# Design review of a minibinder against a Ferroglobus Roadblock/LAMTOR2 protein

The starting design was a 67-residue minibinder that lay along an exposed strand and a neighbouring helix of its target, a Roadblock/LAMTOR2 domain-containing protein from Ferroglobus. All structures and binding changes here were computed predictions, not measurements.

Target sequence: MRSKIAGILEPIAEDEAIAGVVLYRIDGTLIYSKLKRDPKLVLALHNLEEQIKSMLYYIFTRNLKDSVIETADFRFDLRPISKTLVLGIIYYPSHYHKLDVDIKTIINNLRSYLF

Starting design: DKIGMIIIPRGDSAIGIILTPEQAEILKDNSDFSSVLADPAAKKVLLEFLEERGIKLSEVDEVEVIH

The binder's second strand paired with the target's strand, with Ala14, Gly16 and Ile18 making backbone hydrogen bonds along target Asp66, Val68 and Glu70. Binder Ile3, Met5, Ile7 and Pro9 covered the target helix from Asn47 to Tyr58. Salt bridges joined binder Arg53 to target Glu70 and binder Glu62 to target Arg62.

Each mutant was made from and compared with the reference, the best design up to that point.

## Glycine 16 to lysine and isoleucine 18 to glutamate

Computed binding went down with these second-strand mutations. Lys16 kept the backbone pairing and hydrogen-bonded to target Gln51 and Ser54, but Glu18 gave up the isoleucine's packing against target Leu48, Gln51 and Ile69. Binder Ile3 also lost hold of Gln51. Either new charge may have been costly in these partly nonpolar surroundings.

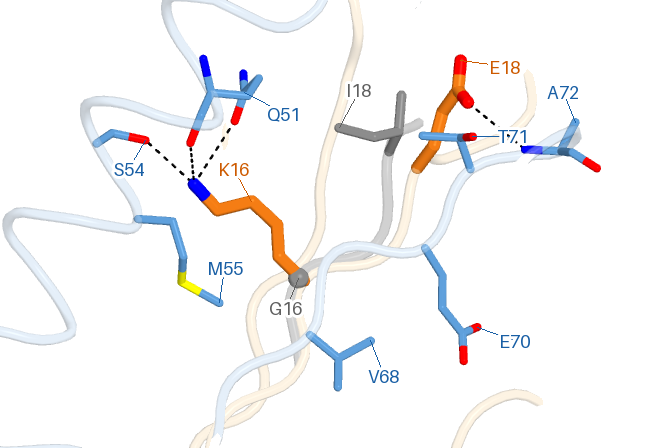
Glycine 16 to lysine and isoleucine 18 to glutamate, with old side chains gray, new ones orange and target residues, including Gln51, Ser54 and Thr71, blue. Each close-up shows one of several predicted models, with close polar atoms joined by dashes; the text follows the consensus of the predictions, so the two can differ.

## Glutamate 62 to asparagine and isoleucine 66 to methionine

This third-strand pair left computed binding about the same. Binder Asn62 lacked the salt bridge to target Arg62, while Met66 settled against target Ser54, which the isoleucine had only grazed. Both changes may have been minor, or they may have cancelled out.

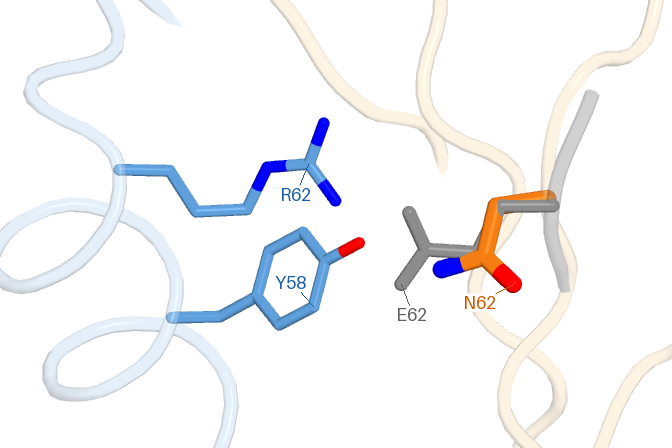
Glutamate 62 to asparagine, beside target Tyr58 and Arg62.

## Glycine 16 to lysine

With lysine 16 as the only mutation, computed binding went down sharply. The glycine's backbone bonds survived, and the lysine added hydrogen bonds to target Gln51 and Ser54 and packing against Met55 and Ile69. However, binder Ile3 lost its packing on target Asn47 and Leu48 and its backbone bond to Gln51. The long, charged side chain probably crowded the interface, costing more than its new contacts returned.

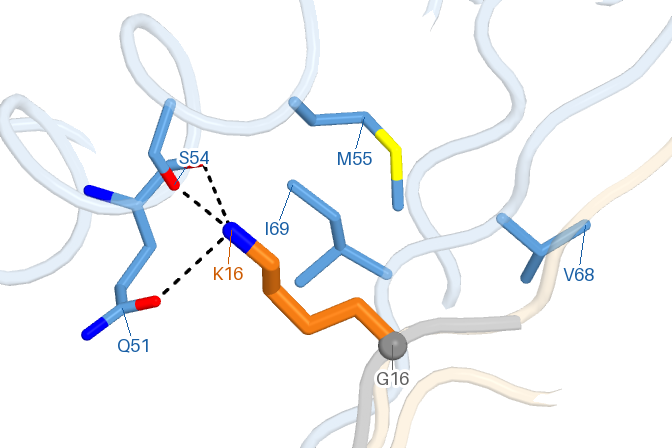
Glycine 16 to lysine, among target Gln51, Ser54, Met55, Val68 and Ile69.

## Isoleucine 66 to valine

Shortening binder residue 66 to valine made no real difference to computed binding. The valine rested against target Ser54 more fully than the isoleucine had. As with methionine, extra contact with this small polar residue seemed to be worth little.

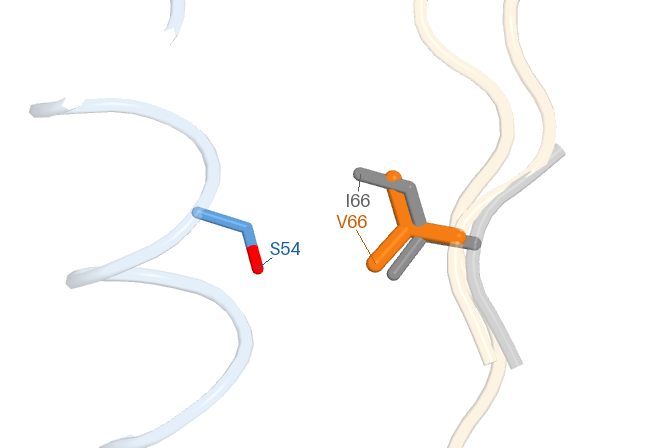
Isoleucine 66 to valine, next to target Ser54.

## Aspartate 12 to isoleucine and glycine 16 to tryptophan

Computed binding fell steeply for this double mutant. In the reference, the loop residue Asp12 had bonded through its backbone to target Lys65, and Gly16 to Val68 and Glu70. The mutant could not be placed reliably on the target, so its contacts were unknown. A bulky ring at position 16 plausibly obstructed strand pairing, although the tryptophan was never tested alone.

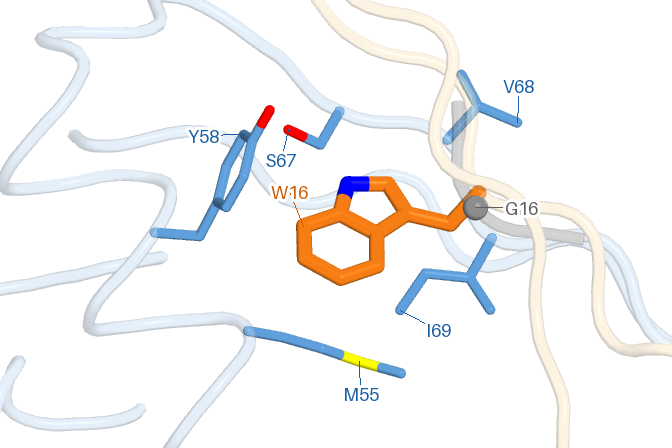
Glycine 16 to tryptophan, with target Met55, Tyr58, Ser67, Val68 and Ile69.

## Serine 13 to arginine

Arginine at this second-strand position held computed binding level. It kept the serine's contact with target Asp66 and added a salt bridge to it. Such pairs often gain little when water competes for both charges, which may have applied here.

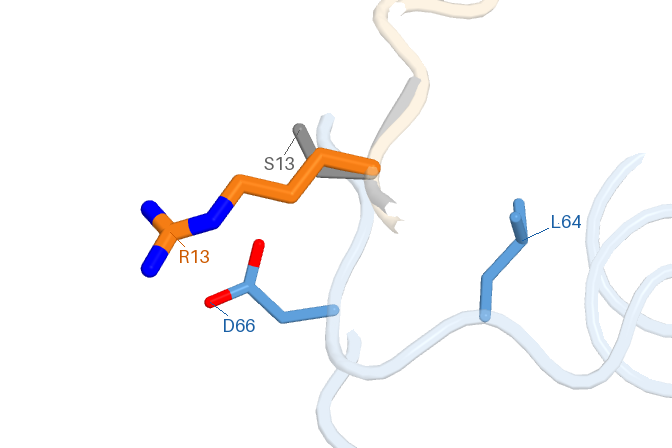
Serine 13 to arginine, near target Leu64 and Asp66.

## Isoleucine 18 to leucine

Exchanging isoleucine 18 for its isomer sent computed binding down. Leucine still touched target Leu48 and Thr71, but lost the packing against Gln51 and Ile69 and the backbone bond to Glu70. Isoleucine branches next to the backbone and favors strands, so its shape probably mattered as well as its hydrophobicity.

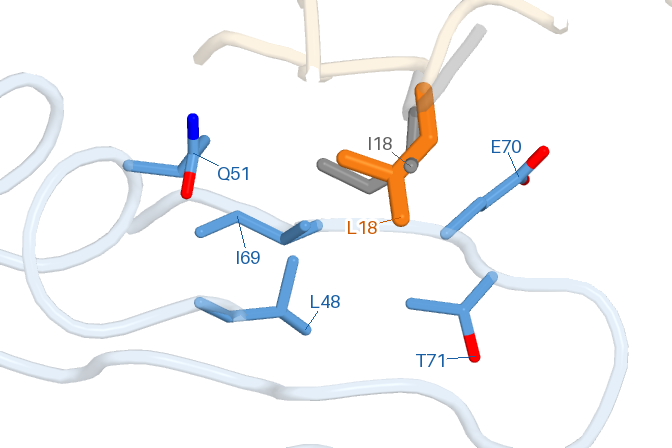
Isoleucine 18 to leucine, among target Leu48, Gln51, Ile69, Glu70 and Thr71.

## Methionine 5 to threonine

A large drop in computed binding followed this first-strand mutation. Methionine had reached both Gln51 and Ile69 of the target, whereas threonine hydrogen-bonded to Gln51 and fell short of Ile69. Binder Ile3 and Ile18 also stopped packing on Gln51, and Ala14 shifted from target Tyr58 to Met55. The long nonpolar side chain appeared to hold together a cluster that a short polar one could not.

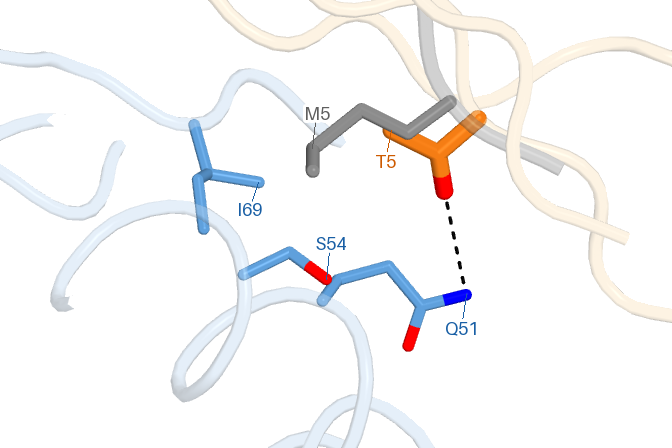
Methionine 5 to threonine, with target Gln51, Ser54 and Ile69.

## Glutamate 64 to methionine

Computed binding was essentially unchanged by methionine at binder position 64, on the third strand. It lay against target Tyr58, which the glutamate had only brushed, but the added contact brought no evident benefit. The starting design remained the reference.

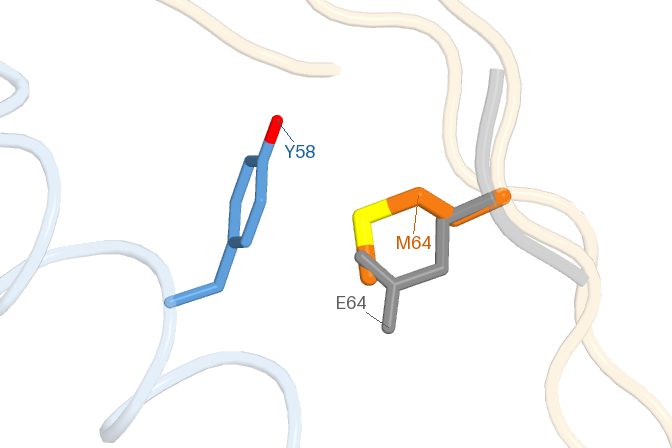
Glutamate 64 to methionine, beside target Tyr58.

## Aspartate 1 to serine and aspartate 29 to asparagine

Computed binding went up with this pair, and both mutations were carried into the new reference. Neither loop position made lasting contact with the target before or after, so the contacts did not explain the gain. Removing negative charge may have helped indirectly, but neither mutation could be credited alone.

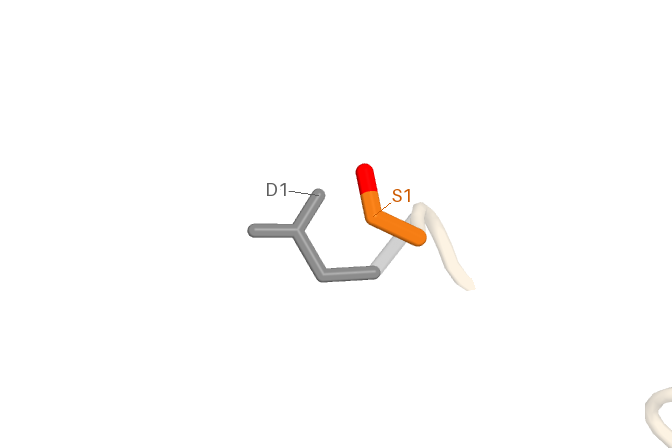
Aspartate 1 to serine, with no target residue near enough to be drawn.

## Proline 9 to arginine

Arginine at position 9 raised computed binding and joined Ser1 and Asn29 in the reference. In the preceding reference, this first-strand proline had only skimmed target Tyr58. The arginine lay against Tyr58, Arg62 and Leu64, despite bringing its positive charge close to that of Arg62. Binder Glu62 and Glu64 also gained packing on Tyr58, and Ile15 on target Val68.

The gain may have come from arginine's reach, since its long hydrocarbon stem can cover aromatic and aliphatic surfaces. Removing proline, which fits strands poorly, could also have helped.

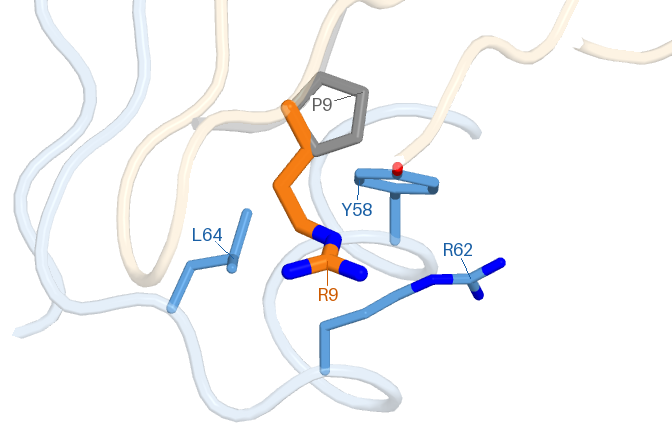
Proline 9 to arginine, with target Tyr58, Arg62 and Leu64.

## Alanine 24 to lysine and leucine 27 to phenylalanine

Against the updated reference, these mutations in the binder's first helix left computed binding where it was. Neither position engaged the target in either form, which probably explained why the added charge and bulk were tolerated.

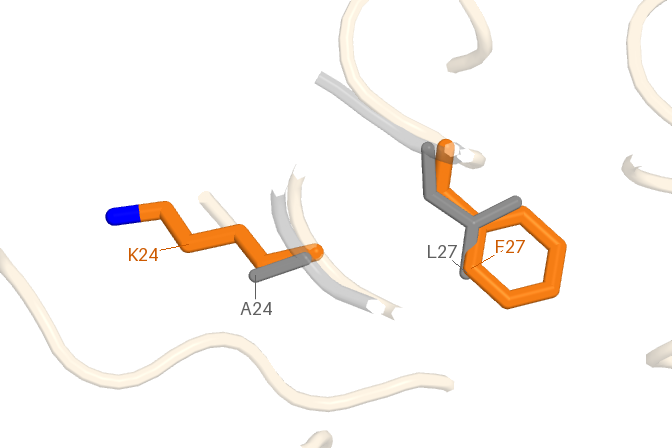
Alanine 24 to lysine and leucine 27 to phenylalanine, with no target residue close enough to show.

## Alanine 38 to lysine and histidine 67 to glutamine

Computed binding stayed about level for this mutant. Position 38 sat in the binder's second helix and position 67 at its C-terminus, and neither the old nor the new residues held a steady contact with the target.

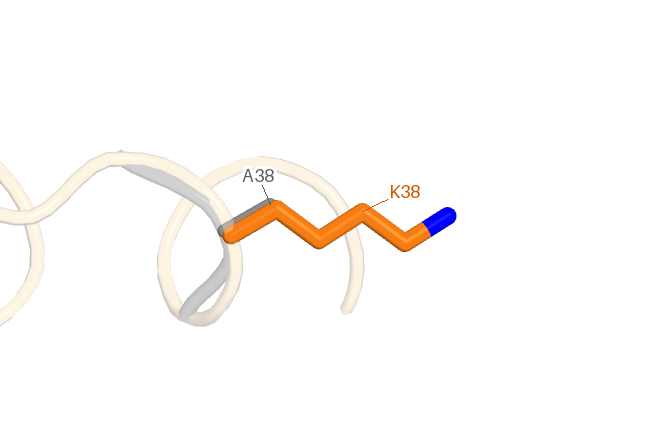
Alanine 38 to lysine, with no target residue within drawing range.

## Alanine 14 to serine

Adding a hydroxyl at position 14 had little effect on computed binding. Serine preserved the alanine's backbone bonds to target Asp66 and Val68 and its packing on Tyr58. It gained a hydrogen bond to target Ser67, while binder Arg9 lost its packing on Arg62. Either small residue seemed to fit.

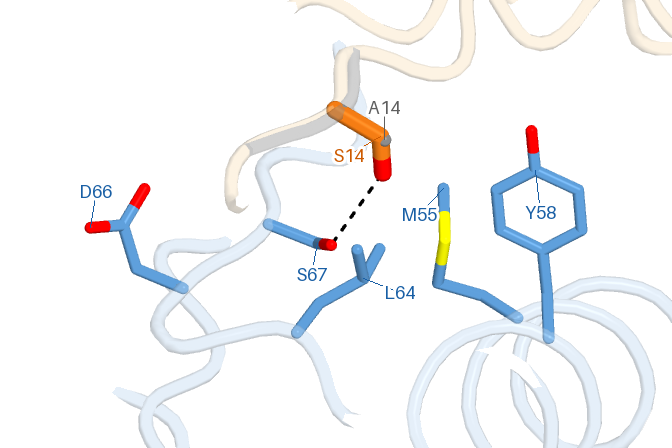
Alanine 14 to serine, among target Met55, Tyr58, Leu64, Asp66 and Ser67.

## Aspartate 12 to threonine

Threonine in this loop produced no clear change in computed binding. The salt bridge that Asp12 made with target Lys65 in the reference disappeared, but the packing and backbone bond remained, and a backbone bond to target Asp66 formed. The charge thus appeared dispensable when the backbone pairing held.

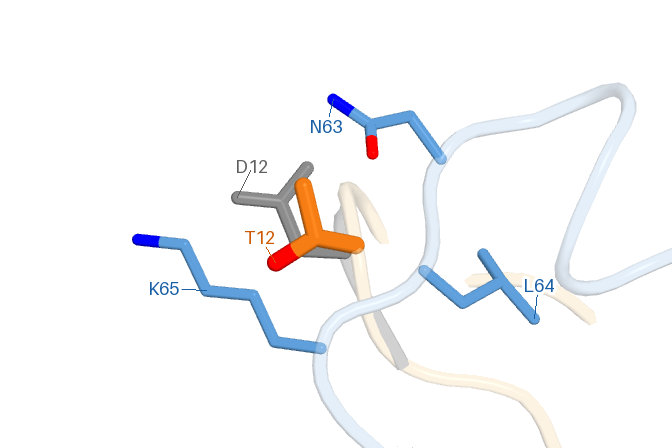
Aspartate 12 to threonine, near target Asn63, Leu64 and Lys65.

## Glutamate 25 to aspartate

Computed binding held steady when this first-helix side chain was shortened. The charge was conserved, and neither residue had a persistent partner on the target.

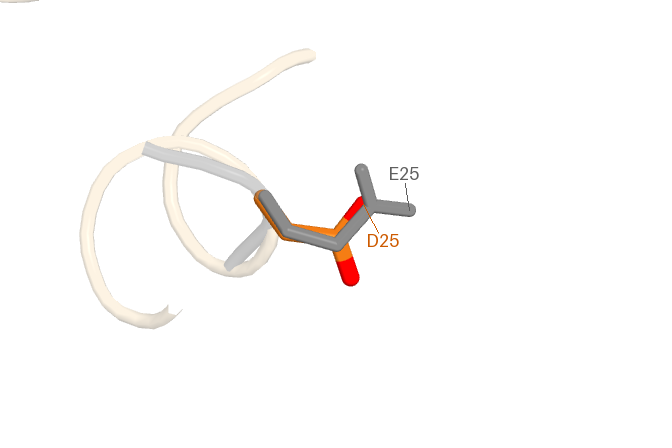
Glutamate 25 to aspartate, with no target residue close enough to appear.

## The final design and what the target wants

The best design carried aspartate 1 to serine, aspartate 29 to asparagine and proline 9 to arginine. Its computed binding was far above that of the starting design, and its interface was predicted with confidence.

Final design: SKIGMIIIRRGDSAIGIILTPEQAEILKNNSDFSSVLADPAAKKVLLEFLEERGIKLSEVDEVEVIH

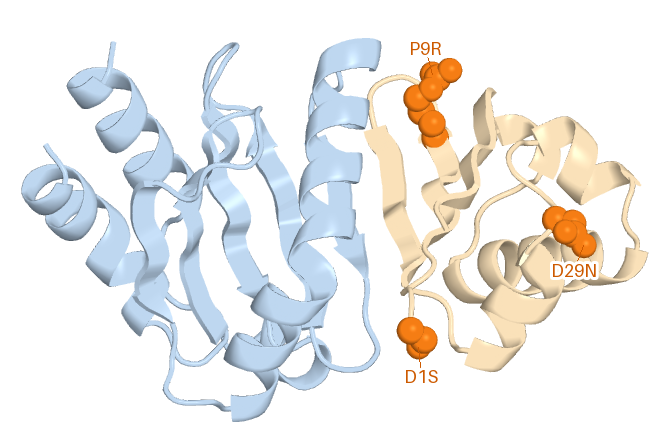
The whole final complex, with the target pale blue, the binder pale orange and the side chains that differ from the start as orange spheres.

The predictions favored a binder strand paired with target Asp66 to Glu70, with a small residue at binder position 14, glycine at 16 and isoleucine at 18. Alongside it, nonpolar Ile3, Met5 and Ile7 covered the target helix, with methionine reaching across to target Ile69. Arginine was preferred to proline at position 9, facing target Tyr58 and Leu64, and the neutral pair Ser1 and Asn29 was preferred to aspartates.

The predictions argued against large side chains at binder position 16, a short polar one at 5, and even leucine at 18. Adding or removing peripheral salt bridges changed little, and new hydrogen bonds did not compensate where the packing around target Leu48, Gln51 and Ile69 was disturbed.